# Substitutions in a nanobody against a bacterial thioesterase domain-containing protein

The target is a bacterial thioesterase domain-containing protein.

Target sequence: MSIIELLGLKTTLISAEKTIVSVSVSDKLMQPYGIVHGGVNALLAETAASLGAKATLPPEYIPVGVDIQTHHLKAVSAGHLIATAEPINIGHSIQVWSVTIHEQTANIVTSFSTVTIKCQKNNK

Starting nanobody, numbered sequentially along the chain: QLQLVESGGGLVQAGGSMRLSCAASRNIENYIMGWHRQAPGKQRELVAKIILTTPKYADSVKGRFTISRDNTKNTVYLQMNSLKVEDTAVYYCAAASLFSPGSYWGQGTQVTVSS

Predicted starting complex, target first:
């Protein structure tokens, strides 16, 4: 079972211009104090950026994460987290994506990330 | 391992229509499915792809071709309308995994558009 399946990540849009990944807040995401673990923000951001990058690539190329910077802006204890990835720069071998995460019910931004993706040919 | 088999190609007159099918050997839900074509002496080019429910098309086929997928039948379709002689090529089905490495190609089906 992949981490995508284990945590229940859903993808509603995947394109070169915008990619949306969401997750319902559940006990699986919590740290001991009932607040979503900050690492979930990075997981969502990496996933959304990688799928967006994949959408820009020929079938034989894969996106590989090189760097991620994540800002944890608001604590979350309930609701739905929506990660929206948009390209900052789509280079031949390096792409940079911005990812904004908001909580759907309150409609507030809870995290922001930049993700650097290396695009390389999968020789398999 | 994902195997892809194209069908539906053949000879058609300019202005006509044709539907290509691509049968996959297993579930395609988590794959980007697409059609590429290669005319004699030319490089293979993207025709259309579909990611989840969102299609993208090459400029040369927009408005004439429609890609669709039926995940319950593990099948991808390319409806080709208003065919032109320039659409003559071998058409290949392609799959690329969304969540893991892996890309797969079919053997191709010939489409010939006569004037």
């Amino acid at each position: 079972m992949s981490i995508i399946e284990l945590l229940g990540l859903k993808t509603t849009l995947i394109s070169a211009e915008k990619t949306i990944v969401s997750v319902s807040v559940s006990d699986k995401l919590m740290q001991p104090y009932g607040i979503v673990h900050g690492g979930v923000n990075a997981l969502l951001a990496e996933t959304a950026a990688s799928l967006g990058a994949k959408a820009t690539l020929p079938p034989e190329y894969i996106p590989v994460g090189v760097d991620i910077q994540t800002h944890h802006l608001k604590a979350v204890s309930a609701g739905h987290l929506i990660a929206t990835a948009e390209p900052i720069n789509i280079g031949h071998s390096i792409q940079v994506w911005s990812v904004t995460i908001h909580e759907q019910t309150a409609n507030i931004v809870t995290s922001f990330s930049t993700v650097t993706i290396k695009c390389q040919k999968n020789n398999k | 391992q994902l195997q892809l088999v194209e069908s539906g190609g053949g000879l058609v007159q300019a202005g006509g229509s044709m539907r290509l099918s691509c049968a996959a050997s297993r579930n395609i839900e988590n794959y980007i499915m697409g059609w590429h074509r290669q005319a004699p002496g030319k490089q293979r080019e993207l025709v259309a792809k579909i990611i989840l429910t969102t299609p993208k098309y090459a400029d040369s086929v927009k408005g004439r071709f429609t890609i669709s997928r039926d995940n319950t039948k593990n099948t991808v379709y390319l409806q080709m309308n208003s065919l032109k002689v320039e659409d003559t090529a071998v058409y290949y089905c392609a799959a690329a995994s969304l969540f893991s490495p892996g890309s797969y190609w079919g053997q191709g089906t010939q489409v010939t558009v006569s004037s």

Every complex described here is a computed model, and every outcome is a prediction rather than a measurement.

## 1. Variant A96F

The CDR3 substitution A96F gives a large predicted loss against the starting sequence, which remains the working design. The binder's Ala96 rests against Pro59 in a target loop, and with phenylalanine in its place the nanobody has no reliable modelled position on the target. Binder residues His36, Ser103 and Trp105 gather around the same proline, so there is probably room for a methyl group but not for an aromatic ring.

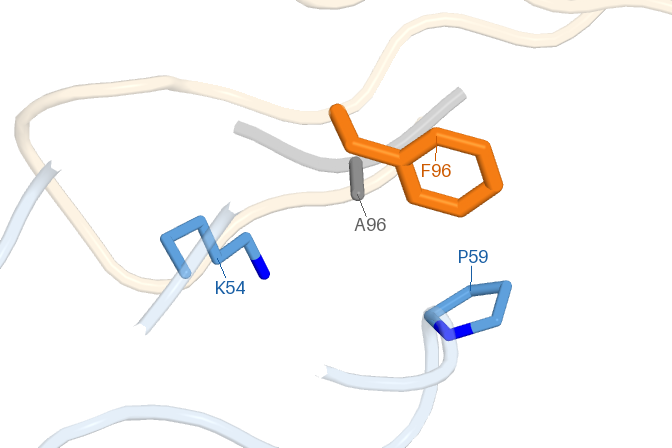
A96F beside target Lys54 and Pro59, with the old side chain in gray, the new one in orange and target residues in blue. In every panel, a dashed line is a polar contact in that particular model; only those that persist from model to model count as bonds in the text.

## 2. Variant I51V

In CDR2, I51V brings a large predicted loss. The binder's Ile51 bridges two nonpolar target residues, Ile14 on a strand and Ala55 on a helix. Valine keeps the branched shape but is one carbon smaller, and the complex can no longer be modelled with confidence. The missing carbon may be what lets the side chain span the two.

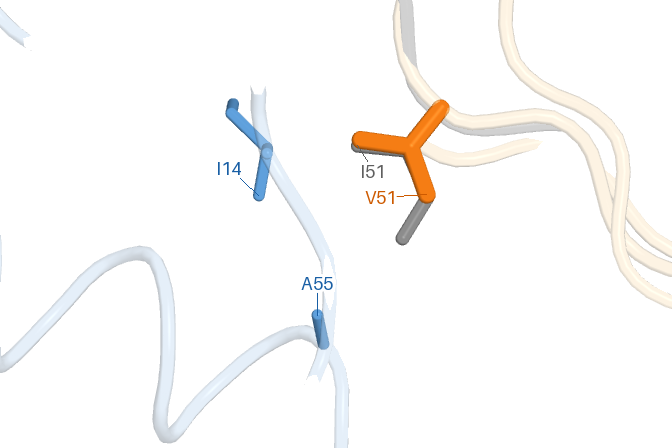
I51V beside target Ile14 and Ala55.

## 3. Variant I32H, G102K

Pairing I32H in CDR1 with G102K in CDR3 produces a large predicted loss. In the working design, Ile32 lies against target Lys54, while Gly102 only grazes target Asn122. The variant finds no convincing fit. Histidine offers a more polar surface than isoleucine, and the new lysine adds bulk and positive charge, but their effects cannot be separated.

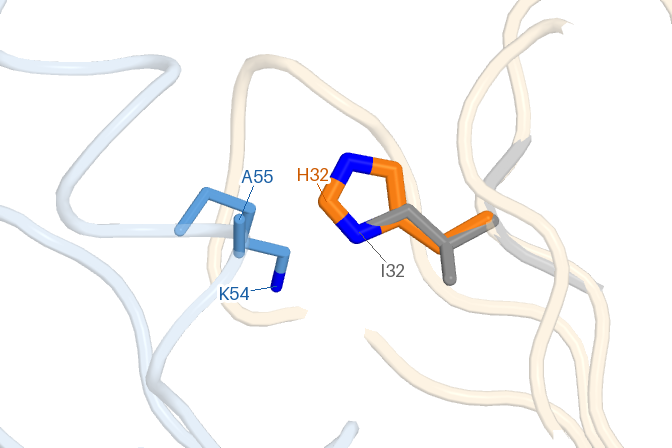
I32H near target Lys54 and Ala55, with the variant overlaid on the working design's pose.

## 4. Variant L52A, G102A

L52A and G102A together lead to a large predicted loss. The binder's Leu52, in CDR2, covers the target strand from Thr11 through Ile14, and the variant's placement is uncertain. Shortening leucine to alanine would remove most of that covering surface. A methyl group at binder position 102, near target Asn122, could also restrict the CDR3 backbone, so either change may contribute.

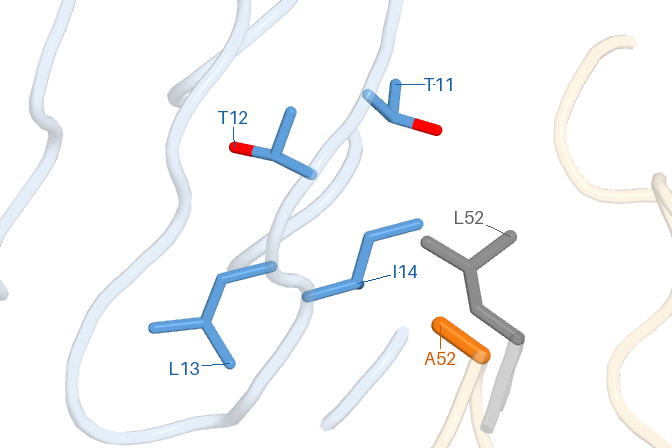
L52A along target Thr11, Thr12, Leu13 and Ile14.

## 5. Variant T54S

With T54S, predicted binding is essentially unchanged. The binder's Thr54, in CDR2, makes only glancing contact with target Leu13, and serine does the same. The methyl group that distinguishes them appears to matter little at this edge of the interface. The working design keeps threonine.

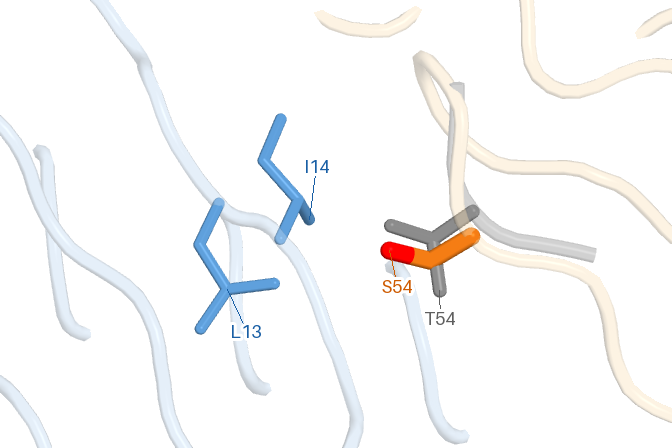
T54S near target Leu13 and Ile14.

## 6. Variant K56Q, S103D

The combination of K56Q and S103D results in a large predicted loss. Beforehand, the binder's Lys56 in CDR2 forms a salt bridge with target Glu17, and its Ser103 in CDR3 sits against target Pro59. Afterwards, no dependable complex emerges. Glutamine gives up the charge pair, while aspartate would bring a carboxylate close to the proline ring and to acidic target Glu60. Both are plausible costs.

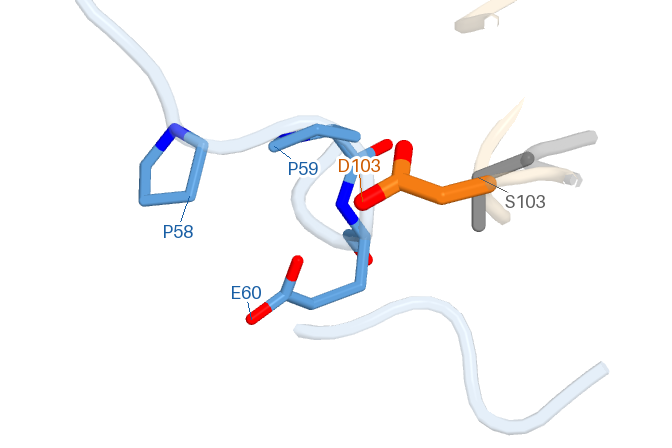
S103D near target Pro58, Pro59 and Glu60, with the variant overlaid on the working design's pose.

## 7. Variant T53E, S97D

T53E in CDR2 and S97D in CDR3 yield a predicted gain, and both enter the working design. Binder position 53 has no lasting contact with the target before or after, and position 97 only brushes target Lys54 as either residue. A new contact appears elsewhere, where the binder's Pro101 settles against target Ile62.

Aspartate might complement the nearby lysine's charge or adjust the shape of CDR3. The contacts do not show which substitution is responsible.

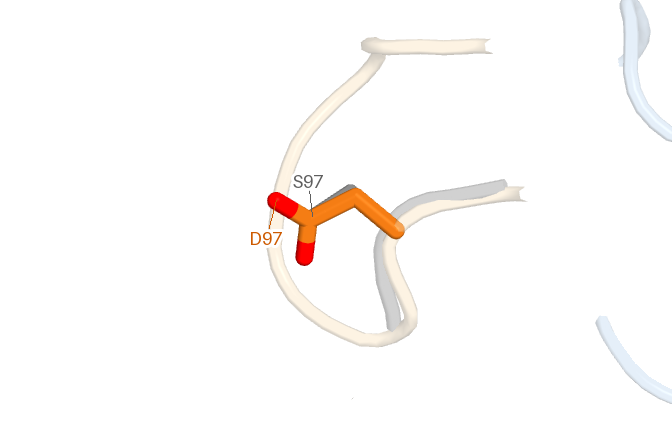
S97D in the binder, with no target residue close enough to be drawn.

## 8. Variant I51L, L52T

Introducing I51L and L52T into the new working design causes a large predicted loss. The binder's Ile51 still spans target Ile14 and Ala55, and its Leu52 now lies against target Thr11 and Ile14. The variant cannot be placed reliably. Leucine has the volume of isoleucine but branches at a different carbon, and threonine is shorter and more polar than the leucine it replaces. Either could spoil the fit around target Ile14.

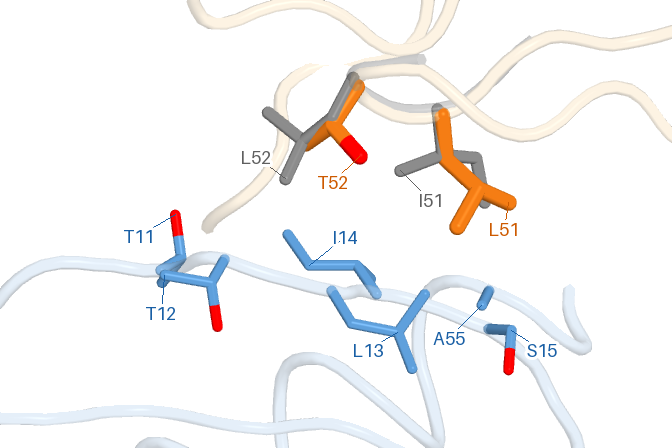
I51L and L52T near target Thr11 through Ser15 and Ala55, with the variant overlaid on the working design's pose.

## 9. Variant L52M, A96L

For L52M with A96L, the outcome is a large predicted loss. The substitutions affect two separate patches, binder Leu52 on target Thr11 and Ile14 and binder Ala96 on target Pro59, and they leave the binding arrangement unresolved. Both new residues are hydrophobic, which points to a problem of shape. Leucine may crowd the proline, as inferred for A96F, although the flexible, unbranched methionine could also fit the strand poorly.

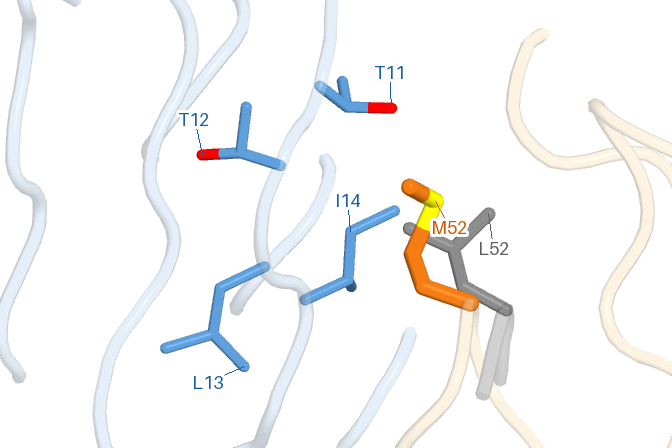
L52M along target Thr11, Thr12, Leu13 and Ile14.

## 10. Variant I51V

I51V, now made alongside the binder's Glu53 and Asp97, gives a predicted loss. This time the model is clear enough to show a specific change: valine keeps the contact with target Ile14 but no longer reaches target Ala55. That supports the idea that isoleucine serves as a bridge between strand and helix.

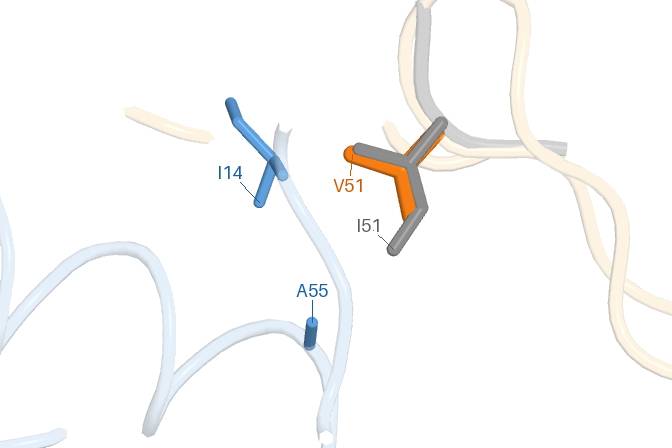
I51V with target Ile14 and Ala55.

## 11. Variant I51F, F99M

Making I51F and F99M together incurs a large predicted loss. In the working design, Ile51 meets target Ile14 and Ala55, while Phe99 in CDR3 lies against the target's helical residues Ile4 and Leu51. No trustworthy arrangement is found for the variant. A ring may be too bulky at the first site, and methionine may lack the broad, rigid face suited to the second. Neither is tested alone.

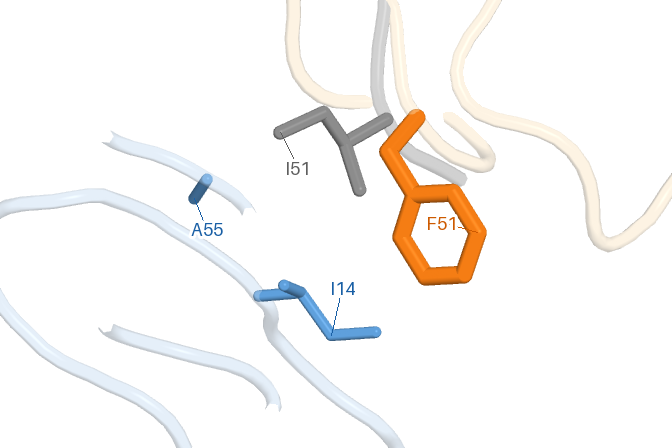
I51F near target Ile14 and Ala55, with the variant overlaid on the working design's pose.

## 12. Variant L98I

The CDR3 substitution L98I carries a large predicted loss. The binder's Leu98 nestles against target Ile14 and Leu51, whereas the isoleucine variant has no well-defined position on the target. The two side chains are isomers, so size is an unlikely explanation. Moving the branch next to the backbone probably changes how the tip meets this nonpolar patch, or which conformations the loop can adopt.

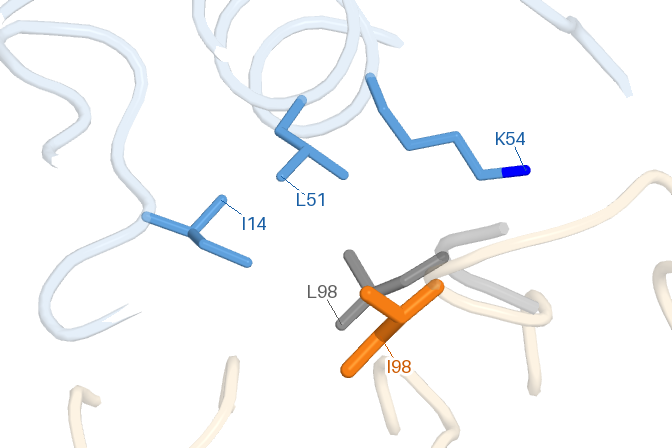
L98I among target Ile14, Leu51 and Lys54.

## 13. Variant G102D

G102D produces a predicted gain and is carried forward. The binder's Gly102 has only marginal contact with target Asn122, and aspartate has no persistent target partner at all, so direct contacts do not explain the result. Replacing glycine may make CDR3 less flexible, or the negative charge may act at a distance. Lysine and alanine appear at this position only in paired substitutions and offer no clean comparison.

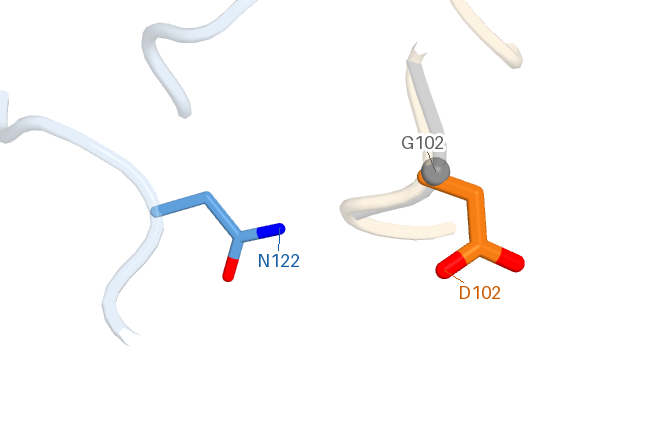
G102D near target Asn122.

## 14. Variant I51V

Applied to the working design that includes Asp102, I51V again registers a predicted loss. Valine touches target Ile14 alone, where isoleucine touches both Ile14 and Ala55 of the target. The same preference in three backgrounds suggests a local packing requirement that the acidic substitutions do not remove.

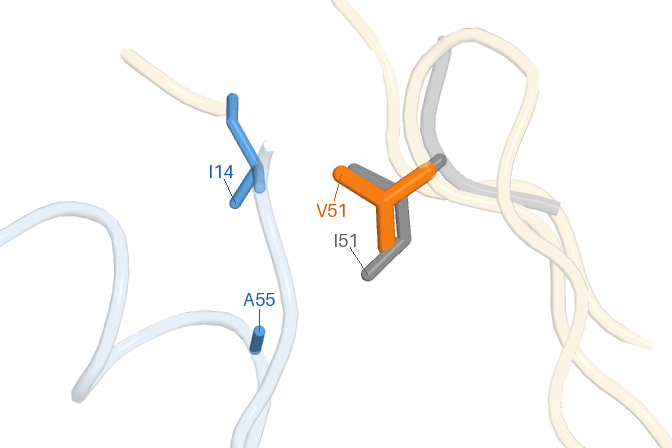
I51V next to target Ile14 and Ala55.

## 15. Variant D97S

The reversion D97S gives neither a predicted gain nor a loss of note. Both residues make only faint contact with target Lys54, and the working design retains Asp97. An important charge pair here therefore seems unlikely. The gain in variant 7 may owe more to T53E, or the binder's Asp102 may now make Asp97 redundant.

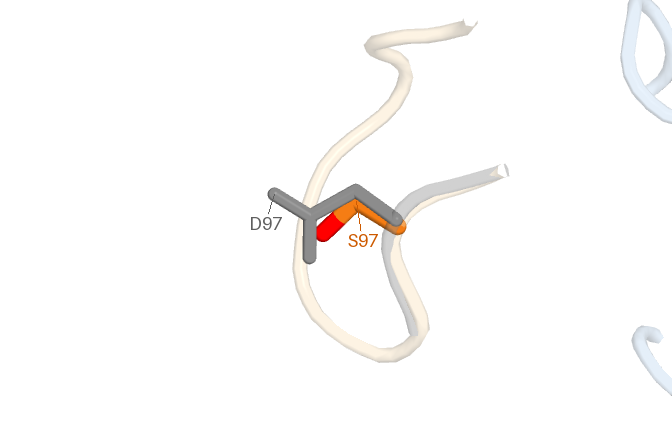
D97S in the binder, with no target residue near enough to be shown.

## 16. Variant A96D

From A96D comes a large predicted loss. The binder's Ala96 presents a methyl group to target Pro59, and with aspartate the modelled complex becomes unreliable. A carboxylate in this spot would probably shed water without finding a hydrogen-bond donor on the proline. Together with A96F, the result suggests that the position needs a side chain that is both small and nonpolar.

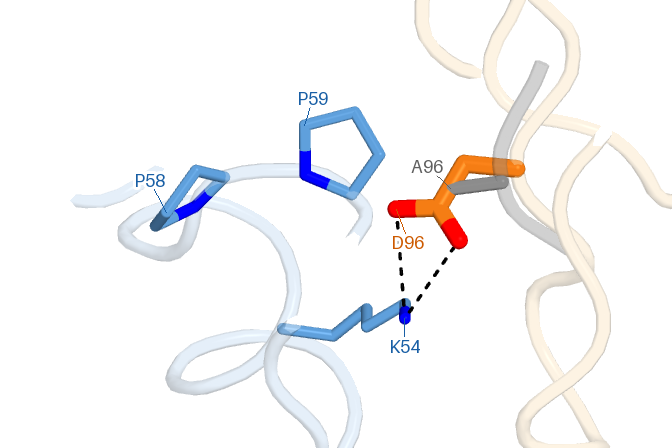
A96D beside target Lys54, Pro58 and Pro59.

## 17. Variant P55T, K56Q

The adjacent CDR2 substitutions P55T and K56Q deliver a predicted gain, and both join the working design. Binder position 55 makes no sustained target contact as either proline or threonine. At binder position 56, the salt bridge to target Glu17 gives way to a light touch between glutamine and target Ala55.

These contacts do not account for the gain, although replacing proline could let the CDR2 backbone relax. The salt bridge is evidently dispensable in this setting. That casts suspicion on S103D in variant 6, but the backgrounds differ and K56Q is never tested alone.

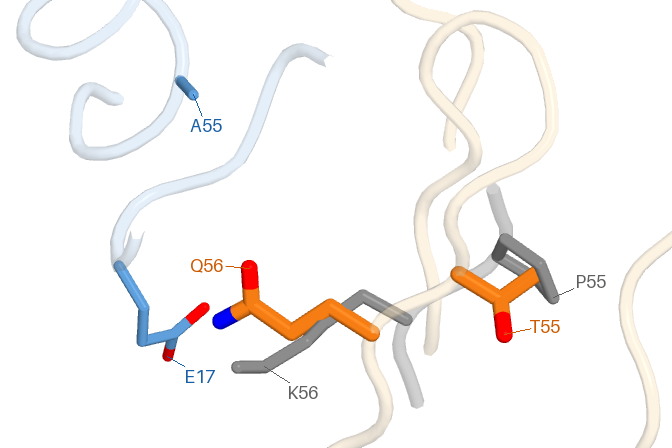
P55T and K56Q with target Glu17 and Ala55.

## 18. Variant K49H, P101M

Combining K49H in CDR2 with P101M in CDR3 gives a large predicted loss. In the working design, Lys49 donates a hydrogen bond to the backbone of target Ala55, while Pro101 rests on target Ile62 and makes a backbone hydrogen bond with target Asn122. The variant has no credible docked arrangement. Histidine may be too short to replace lysine, and methionine lacks the ring that probably shapes CDR3. The loss cannot be assigned to either one.

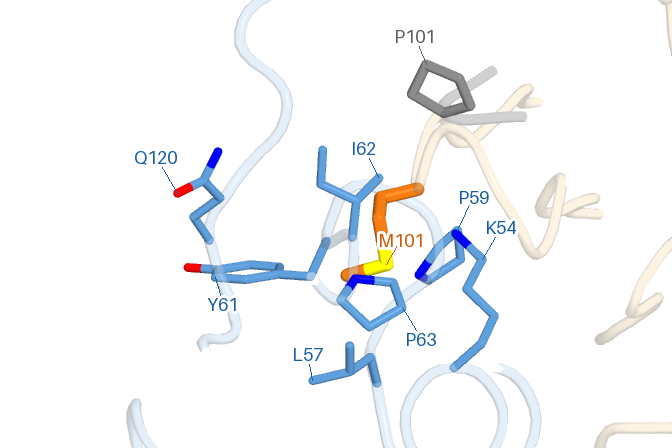
P101M near target Lys54, Pro59, Ile62 and Gln120, with the variant overlaid on the working design's pose.

## The resulting design

The best design in the series is variant 17, which carries T53E, P55T, K56Q, S97D and G102D. It shows a large predicted gain over the starting nanobody, and its interface is modelled with confidence.

Final sequence: QLQLVESGGGLVQAGGSMRLSCAASRNIENYIMGWHRQAPGKQRELVAKIILETTQYADSVKGRFTISRDNTKNTVYLQMNSLKVEDTAVYYCAAADLFSPDSYWGQGTQVTVSS

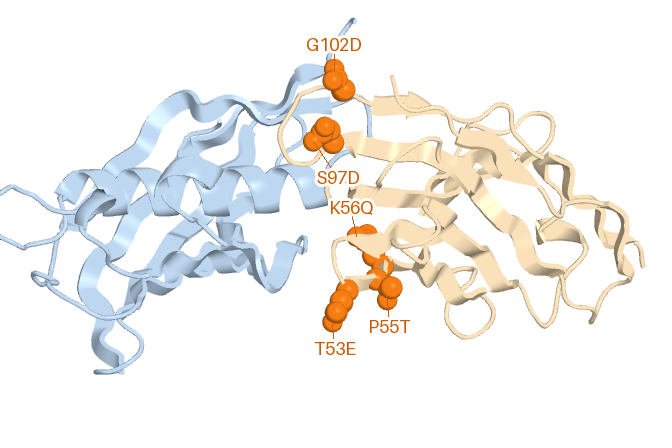
The whole final complex, with the target in pale blue, the binder in pale orange and the side chains that differ from the start as orange spheres.

## What the target wants from a binder

The predictions favor closely fitted hydrophobic side chains where the target's strand meets its helices. The binder's Ile51 bridges target Ile14 and Ala55, and its Leu52 covers target Leu13 and Ile14. From CDR3, Leu98 meets target Ile14 and Leu51, and Phe99 meets target Ile4 and Leu51. Even the conservative substitutions I51V and L98I are disfavored. The evidence for keeping binder Leu52 and Phe99 is less direct, since it comes from paired changes.

Around target Pro59, the models favor a small, nonpolar alanine at binder position 96, accompanied by His36, Ser103 and Trp105. Bulk or negative charge at position 96 is best avoided. The interface is completed by binder Ile32 against target Lys54, the long hydrogen-bond donor Lys49 reaching the backbone of target Ala55, and binder Pro101 at target Ile62 and Asn122. Each of these three is replaced only as part of a pair, always with a large predicted loss.

The predicted gains all come from the margins of this interface. The favored design has acidic residues at binder positions 53, 97 and 102, though only Asp102 has a benefit shown on its own and serine serves about equally at 97. It also has neutral, polar Thr55 and Gln56, with no salt bridge to target Glu17. Overall, the predictions favor preserving the shapes of the packed side chains and varying the loop residues around them.